# Point mutations in an antibody Fv against a Tepidibacillus Rieske domain-containing protein

Target, a Rieske domain-containing protein from Tepidibacillus: MNRAEFLSQMKKSLLEAAKEFVSPLIEEDVEKIDQLFDEMTGVKRHTLGHLHPKAFIGVKDLFLENRSISLYSNGEEMKALDKTCPICHTFIQWIPFEKKLICLACNKQYFIEKNEGQFVPKFYPLKEKDGKWFVLIEKM

Starting Fv: VH: EVHLVESGGALVKPGGSLKLSCAASGFTVSEYSMSWVRQTPDKRLEWVATILPSGSITYYPDSVKGQFTISRDNAKNTLYLQMSSLKSEDTAMYYCSIIKNYALQYWGQGTSVTVSS VL: DVLMTQTPLSLPVSLGDQASISCKSSQSLDYGGGFSALEWYLQKPGQSPKLLVYKGSDRGSGVPDRFSGSGSGTDFTLKISRVEAEDLGTYYCFQLRPASSAFGGGTKLEIK

Predicted starting complex, target first:
């Protein structure tokens, strides 16, 4: 290893050490930016407590921000959706064995695992941080 | 029905100042962020400012930072843009918009600013 | 600064054709929640811009289902499955971020 190669390697090692030292601060700043994004866009985070994709299979109903919300989990993936029909605004109902939602007023159905149907429910984003899960719901 | 009405656009000389207003009706703005967006004569859209609901947090692109000041009066349901040291490059149609549900949901019709000798 | 590159600049079509517009960002627009912070707007002649798509793929209120947004990370596409006369105008992609919001350069959709 010649002198130039040694100096170049030492410079790279110092740069990587600096990155490792700063990385936790960068991650804290990114989370602050995400919180500002939610505030800027009129969205609230609601904790789901101990509910997470692997915590259950099936449906859990919640009432958040004056909305009826269902959490659906297949044991690997979780989704949050509004329990109102996007077409007629009546409550939609689960048929769990068929993994589907129906709107009795419209006589229409939606299959959640296939993401196919005669309507598409309104979904709410889910976010995970440090093992905790949140649903993001826009202000009314 | 939501209406945003911009006003205060004018013909000004370079180096001049201008204050734009945006009055909202049919919607209470106090809990929502608002933005100014301009459209230059070549039809490009440029974001120029955002203000959060309380009015204490503001954002600007580098192109107008220190030149433009966004403010709001929630009691009057009104947004403002103070522009100073105006240049020909600031010639545009200026729109206000309300940020809601991840997007610029409501837009005004714009007010025209021309900076010319 | 975030750069938004939109192609093509002009897109001539016949009515009933499929149209496709590309938007590329210099930074990832992924947001933790399974969506992208990317929007599409249509501006018809003499009008203000109007929202078509937000969160990368969600249609705005009253937007026909012939409009679809897709993509993630840095690459995004707006598709119109069957162009109608009311779809003519200029399309803009937009990323909404604290301190670094930016529009693409626009794509004019016009009848050839």
């Amino acid at each position: 290893m010649n002198r130039a190669e040694f100096l170049s390697q030492m410079k790279k090692s110092l740069l990587e050490a600096a990155k490792e030292f700063v990385s936790p601060l960068i991650e804290e700043d990114v989370e602050k930016i995400d919180q500002l994004f939610d505030e800027m866009t009129g969205v609230k985070r609601h904790t789901l407590g101990h509910l997470h994709p692997k915590a259950f299979i099936g449906v859990k109903d919640l009432f958040l921000e004056n909305r009826s919300i269902s959490l659906y989990s297949n044991g690997e993936e979780m989704k949050a959706l509004d329990k109102t029909c996007p077409i007629c605004h009546t409550f939609i109902q689960w048929i769990p064995f068929e993994k589907k939602l129906i709107c009795l007023a419209c006589n229409k159905q939606y299959f959640i695992e296939k993401n196919e149907g005669q309507f598409v429910p309104k979904f709410y984003p889910l976010k995970e941080k440090d093992g905790k899960w949140f649903v993001l719901i826009e202000k009314m | 029905e939501v209406h945003l009405v911009e006003s205060g656009g004018a013909l000004v000389k370079p180096g001049g100042s201008l204050k734009l207003s945006c009055a909202a009706s049919g919607f209470t703005v106090s809990e929502y962020s608002m933005s100014w967006v301009r459209q230059t004569p070549d039809k490009r859209l440029e974001w120029v400012a955002t203000i959060l609901p309380s009015g204490s947090i503001t954002y600007y692109p580098d192109s107008v930072k220190g030149q433009f000041t966004i403010s709001r009066d929630n009691a009057k349901n009104t947004l403002y843009l103070q522009m100073s040291s105006l240049k020909s490059e600031d010639t545009a149609m200026y729109y206000c918009s309300i940020i809601k549900n991840y997007a610029l949901q409501y837009w005004g019709q714009g007010t025209s600013v021309t900076v010319s000798s | 600064d975030v750069l938004m590159t939109q192609t093509p600049l002009s897109l001539p079509v016949s009515l009933g054709d499929q149209a496709s517009i590309s938007c590329k960002s210099s930074q990832s627009l992924d947001y933790g929640g399974g969506f992208s912070a990317l929007e599409w707007y249509l501006q018809k002649p003499g009008q203000s811009p109007k929202l078509l798509v937000y969160k990368g793929s969600d249609r705005g209120s009253g937007v026909p289902d012939r409009f679809s947004g897709s993509g993630s990370g840095t690459d995004f596409t707006l598709k119109i499955s069957r162009v109608e006369a009311e779809d003519l105008g200029t399309y803009y992609c937009f990323q909404l971020r604290p301190a670094s919001s930016a529009f693409g350069g626009g794509t004019k959709l016009e009848i050839k």

The site combines a helical stretch of the target, including D34, L36, F37, D38, M40 and T41, with strand and loop residues such as V43, P125, K127 and the C-terminal E138, K139 and M140. In the starting design, all three VH CDRs and CDR-L3 meet at target M40, while CDR-L1 lies against target D34, F37 and D38.

Binder residues are labelled VH or VL and numbered sequentially along each chain. All structures and effects on binding described here come from computation, not experiment. Each mutant is made from, and compared with, the best design so far, called the incumbent.

## VH L52K

Checked in silico, VH L52K looks like a large downgrade in predicted binding and is discarded. The CDR-H2 leucine rests against target M40, whereas the lysine mutant cannot be placed reliably on the target. A charged side chain is probably a poor neighbour for the nonpolar methionine.

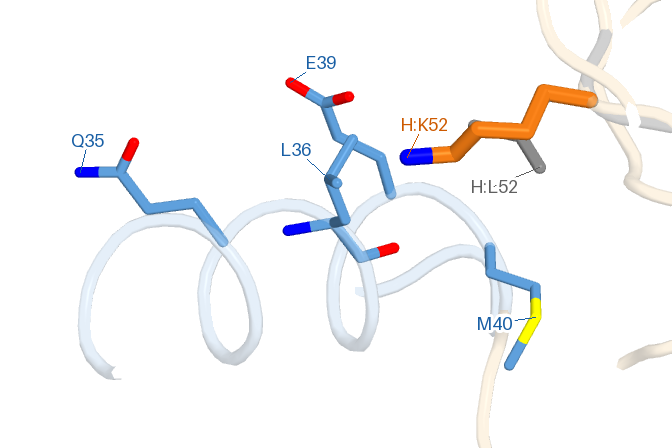
VH L52K overlaid on the incumbent's pose near target Q35, L36, E39 and M40, with the old side chain gray, the new one orange and target residues blue. Here and below, any dashes link polar atoms that lie close in one sampled model; the text follows the consensus of the predictions, so the two can differ.

## VL A37L

VL A37L appears to have essentially no effect on predicted binding, so the incumbent stays. Alanine and leucine both contact target F37. Elsewhere, VL Y31 loses its packing against target D34 and its hydrogen bond to target D38, but gains a backbone hydrogen bond to target K127. VH Y102 trades target F37 for T41, and VH P53 meets target E39. These gains and losses may cancel.

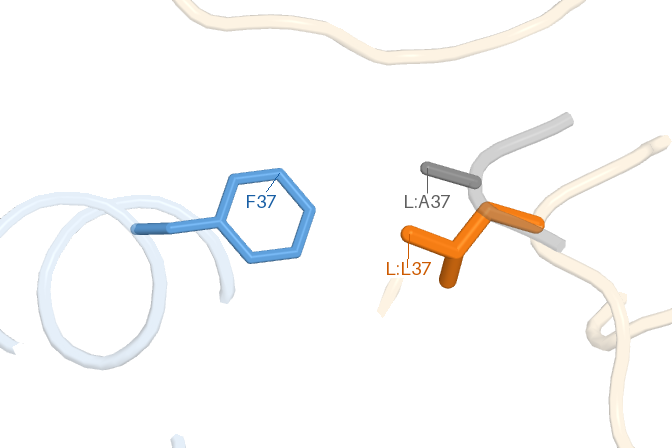
VL A37L beside target F37.

## VL L96A

The modelling gives reason to expect that VL L96A weakens binding, and leucine is retained. This CDR-L3 leucine lies against target M40, and with alanine no dependable complex emerges. The shorter side chain likely leaves a gap in the hydrophobic surface around the methionine.

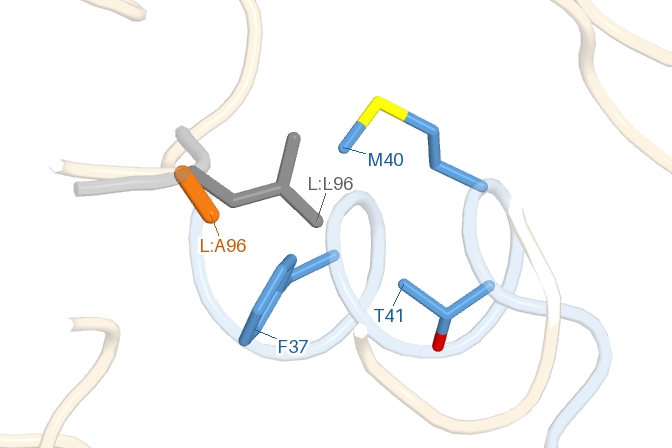
VL L96A with target F37, M40 and T41.

## VL A37W

Set against the incumbent, VL A37W is far inferior in computed binding and is dropped. The CDR-L1 alanine contacts target F37, while the tryptophan mutant has no well-defined binding mode. Since leucine is tolerated, the space probably accommodates moderate growth but not a rigid indole.

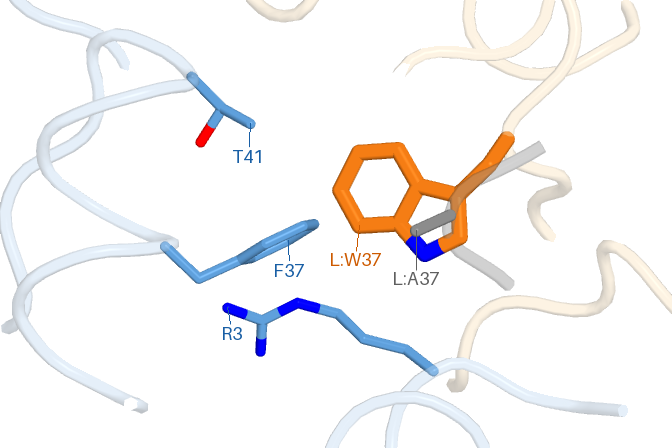
VL A37W with target R3, F37 and T41.

## VL L96D

As for VL L96D, the mutant is predicted to bind much more loosely and is not kept. The leucine next to target M40 is again removed, and the modelled complex becomes uncertain. The penalty exceeds that of alanine, plausibly because aspartate adds the cost of burying a charge to the loss of nonpolar contact.

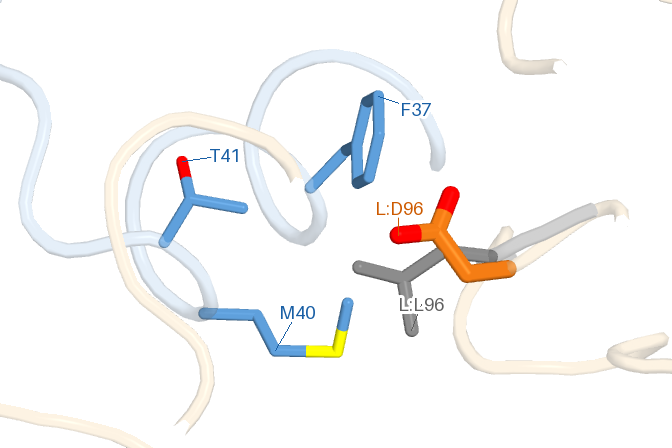
VL L96D near target F37, M40 and T41.

## VH Y59I

With VH Y59I applied, binding is expected to be reduced, so tyrosine stays. This CDR-H2 residue only grazes target L36, yet the isoleucine mutant lacks a reliable placement. So marginal a contact does not explain the loss.

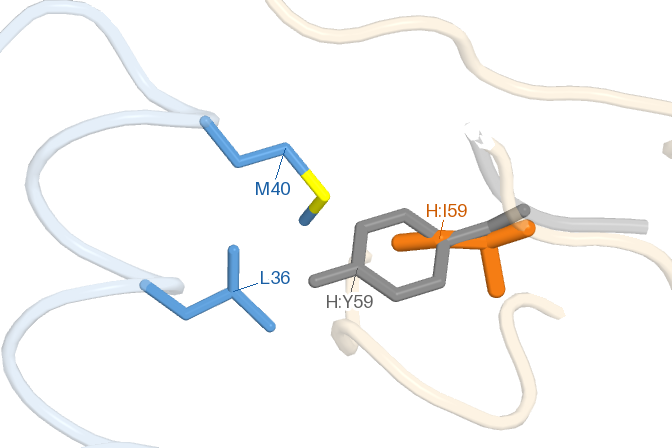
VH Y59I with target L36 and M40.

## VL G33Y

Evaluated computationally, VL G33Y looks neutral for binding and is not adopted. The glycine lightly brushes target P125 and L126, whereas tyrosine reaches target W133 and forms a main-chain hydrogen bond with target L126. VL K55 also bonds to the backbone of target F123, and VH Y102 meets target T41. However, the hydrogen bonds of VH E31, Y32 and N101 to target K139, M140 and T41, respectively, disappear. The gains seem to be offset by these VH losses.

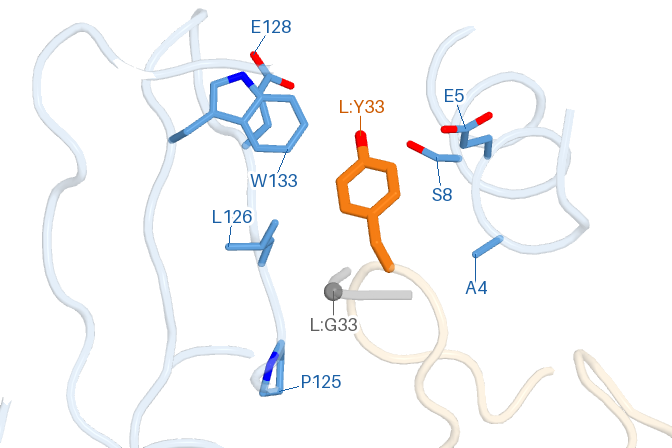
VL G33Y among target A4, E5, S8, P125, L126, E128 and W133.

## VL G32S

There is reason to expect that VL G32S strengthens binding, and this mutant becomes the incumbent. Glycine makes only glancing contact with target L126 and K127. Serine hydrogen-bonds to target D34 and K127, and VH Y102 gains contact with target T41. A small hydroxyl that can both donate and accept hydrogen bonds seems well suited to bridging the helix aspartate and the strand lysine.

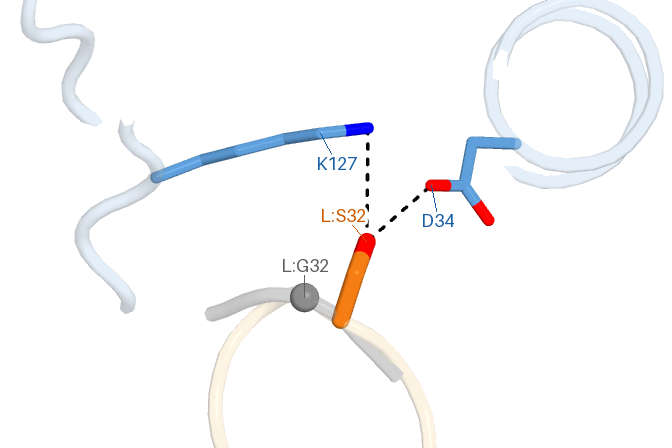
VL G32S with target D34 and K127.

## VL L96P

Compared with the new incumbent, VL L96P shows far inferior predicted binding and is rejected. Replacing the leucine that contacts target M40 once more leaves the binding mode unresolved. Proline lacks leucine's reach and may also distort CDR-L3. Together with alanine and aspartate, it suggests a need for a sizeable aliphatic side chain here.

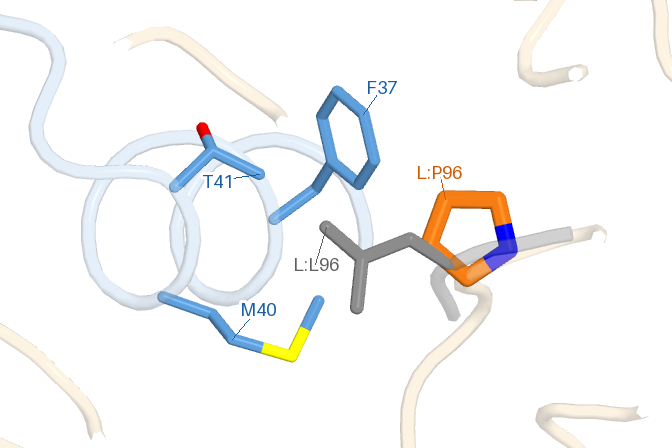
VL L96P overlaid on the incumbent's pose, with target F37, M40 and T41.

## VH K100R

In the case of VH K100R, modelled binding is about as tight as the incumbent's, and lysine is retained. The CDR-H3 lysine skims target T41 and K139, while arginine hydrogen-bonds to the backbone of target M140. A bond at the end of the target chain, where water may compete, is perhaps worth little.

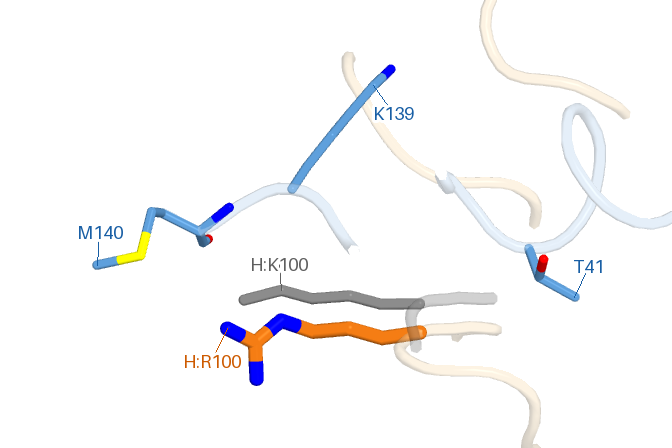
VH K100R with target T41, K139 and M140.

## VH Y32F

With VH Y32F applied, predicted binding is enhanced, and the mutation joins VL G32S in the incumbent. The CDR-H1 tyrosine hydrogen-bonds to the backbone of target M140. Phenylalanine gives up that bond and lies against target K139. Contact between the ring and the lysine's methylene chain may be more useful than the polar link to the terminus.

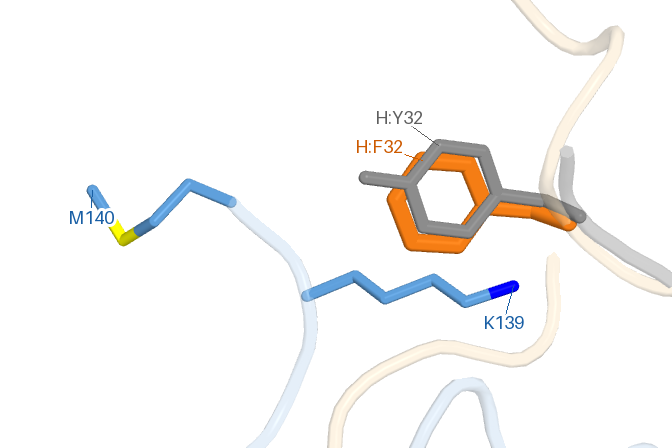
VH Y32F beside target K139 and M140.

## VH F32L

Examined in silico, VH F32L looks like a downgrade in predicted binding, so phenylalanine stays. Leucine loses the packing against target K139 and finds no persistent partner. The adjacent VH E31 also loses its backbone hydrogen bond to that lysine. Hydrophobicity alone seems insufficient, and the ring's length and flat face probably matter.

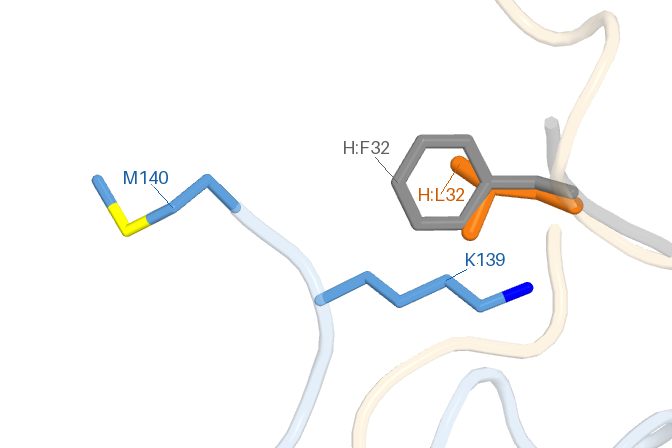
VH F32L beside target K139 and M140.

## VL R97V

VL R97V appears to leave computed binding unchanged and is not carried forward. Arginine and valine each make only marginal contact with target M40. Although its neighbours VL L96 and P98 both press against that methionine, this side chain probably contributes little.

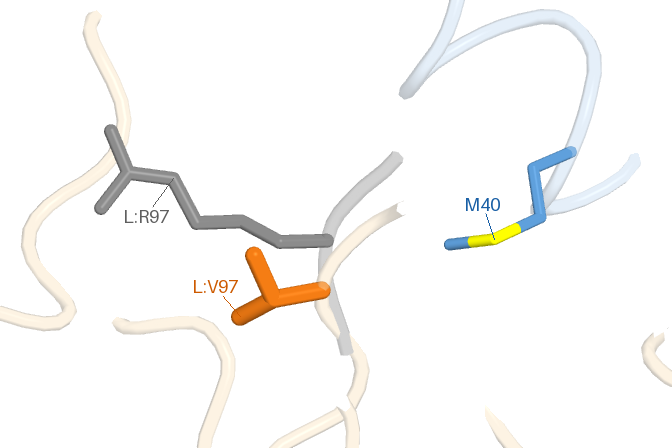
VL R97V near target M40.

## VH Y102N

There is reason to expect that VH Y102N makes binding much weaker, and the incumbent stands. The CDR-H3 tyrosine spans target F37, T41, V43 and P125, whereas the asparagine mutant yields no trustworthy complex. A short polar amide is unlikely to cover this broad, largely nonpolar patch.

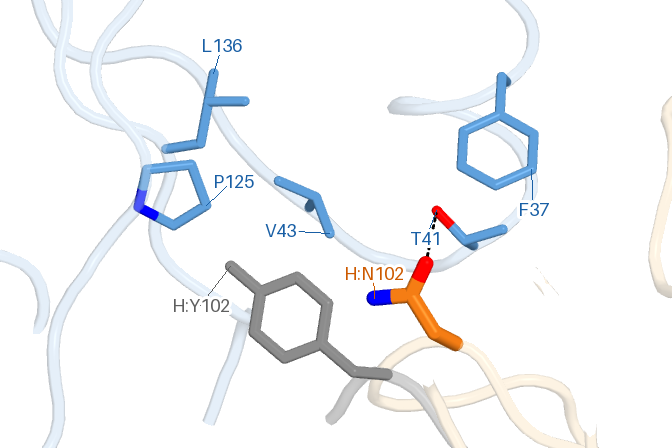
VH Y102N with target F37, T41, V43, P125 and L136.

## VL Y31H

Set against the incumbent, VL Y31H is superior in predicted binding and replaces it. Like tyrosine, histidine rests on target D34 and F37 and hydrogen-bonds to target D38. The differences lie elsewhere: VL S32 adds a backbone hydrogen bond to target D34, VH Y59 reaches target M40, and VL L96 gains contact with target T41 as VH Y102 loses it. The smaller ring may let the Fv settle more snugly against the helix while preserving the local interactions.

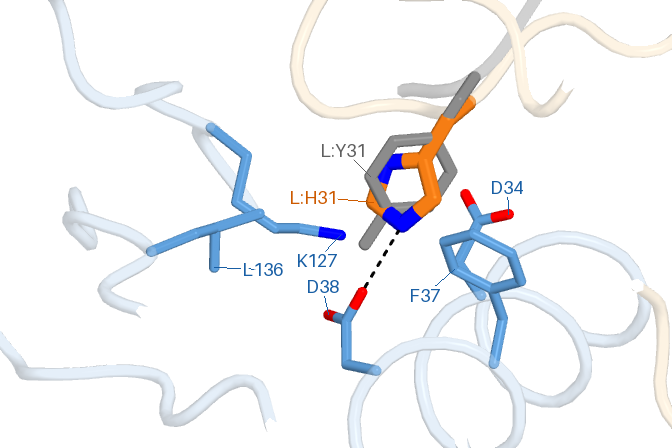
VL Y31H with target D34, F37, D38, K127 and L136.

## The design with VL G32S/VH Y32F/VL Y31H

The best design overall carries VL G32S/VH Y32F/VL Y31H. Its predicted binding is far better than that of the starting Fv, and its interface is modelled with confidence.

Final Fv: VH: EVHLVESGGALVKPGGSLKLSCAASGFTVSEFSMSWVRQTPDKRLEWVATILPSGSITYYPDSVKGQFTISRDNAKNTLYLQMSSLKSEDTAMYYCSIIKNYALQYWGQGTSVTVSS VL: DVLMTQTPLSLPVSLGDQASISCKSSQSLDHSGGFSALEWYLQKPGQSPKLLVYKGSDRGSGVPDRFSGSGSGTDFTLKISRVEAEDLGTYYCFQLRPASSAFGGGTKLEIK

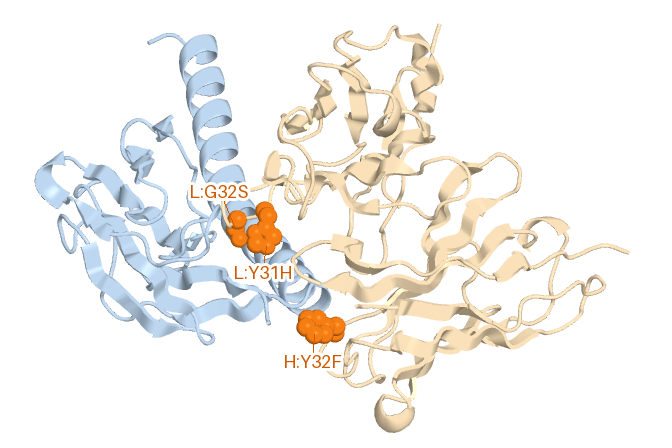
The whole final complex, with the target pale blue, the binder pale orange and the side chains changed by VL G32S/VH Y32F/VL Y31H as orange spheres.

## What the target wants from a binder

The predictions favor a largely nonpolar core around target M40 and F37. Leucines at VH 52 and VL 96 flank the methionine, and a large aromatic at VH 102 covers target F37 and V43. VL 37 accepts alanine or leucine, and tyrosine is preferred to isoleucine at VH 59.

Around this core, the predictions favor compact hydrogen-bonding residues facing target D34, D38 and K127, namely histidine at VL 31 and serine at VL 32. Against target K139, phenylalanine at VH 32 fares better than either tyrosine or leucine.

They argue against lysine at VH 52, a short, acidic or proline residue at VL 96, a small polar residue at VH 102, and tryptophan at VL 37. New contacts alone do not ensure better predicted binding, as seen when they reach only the target's terminus or come with losses elsewhere in the interface.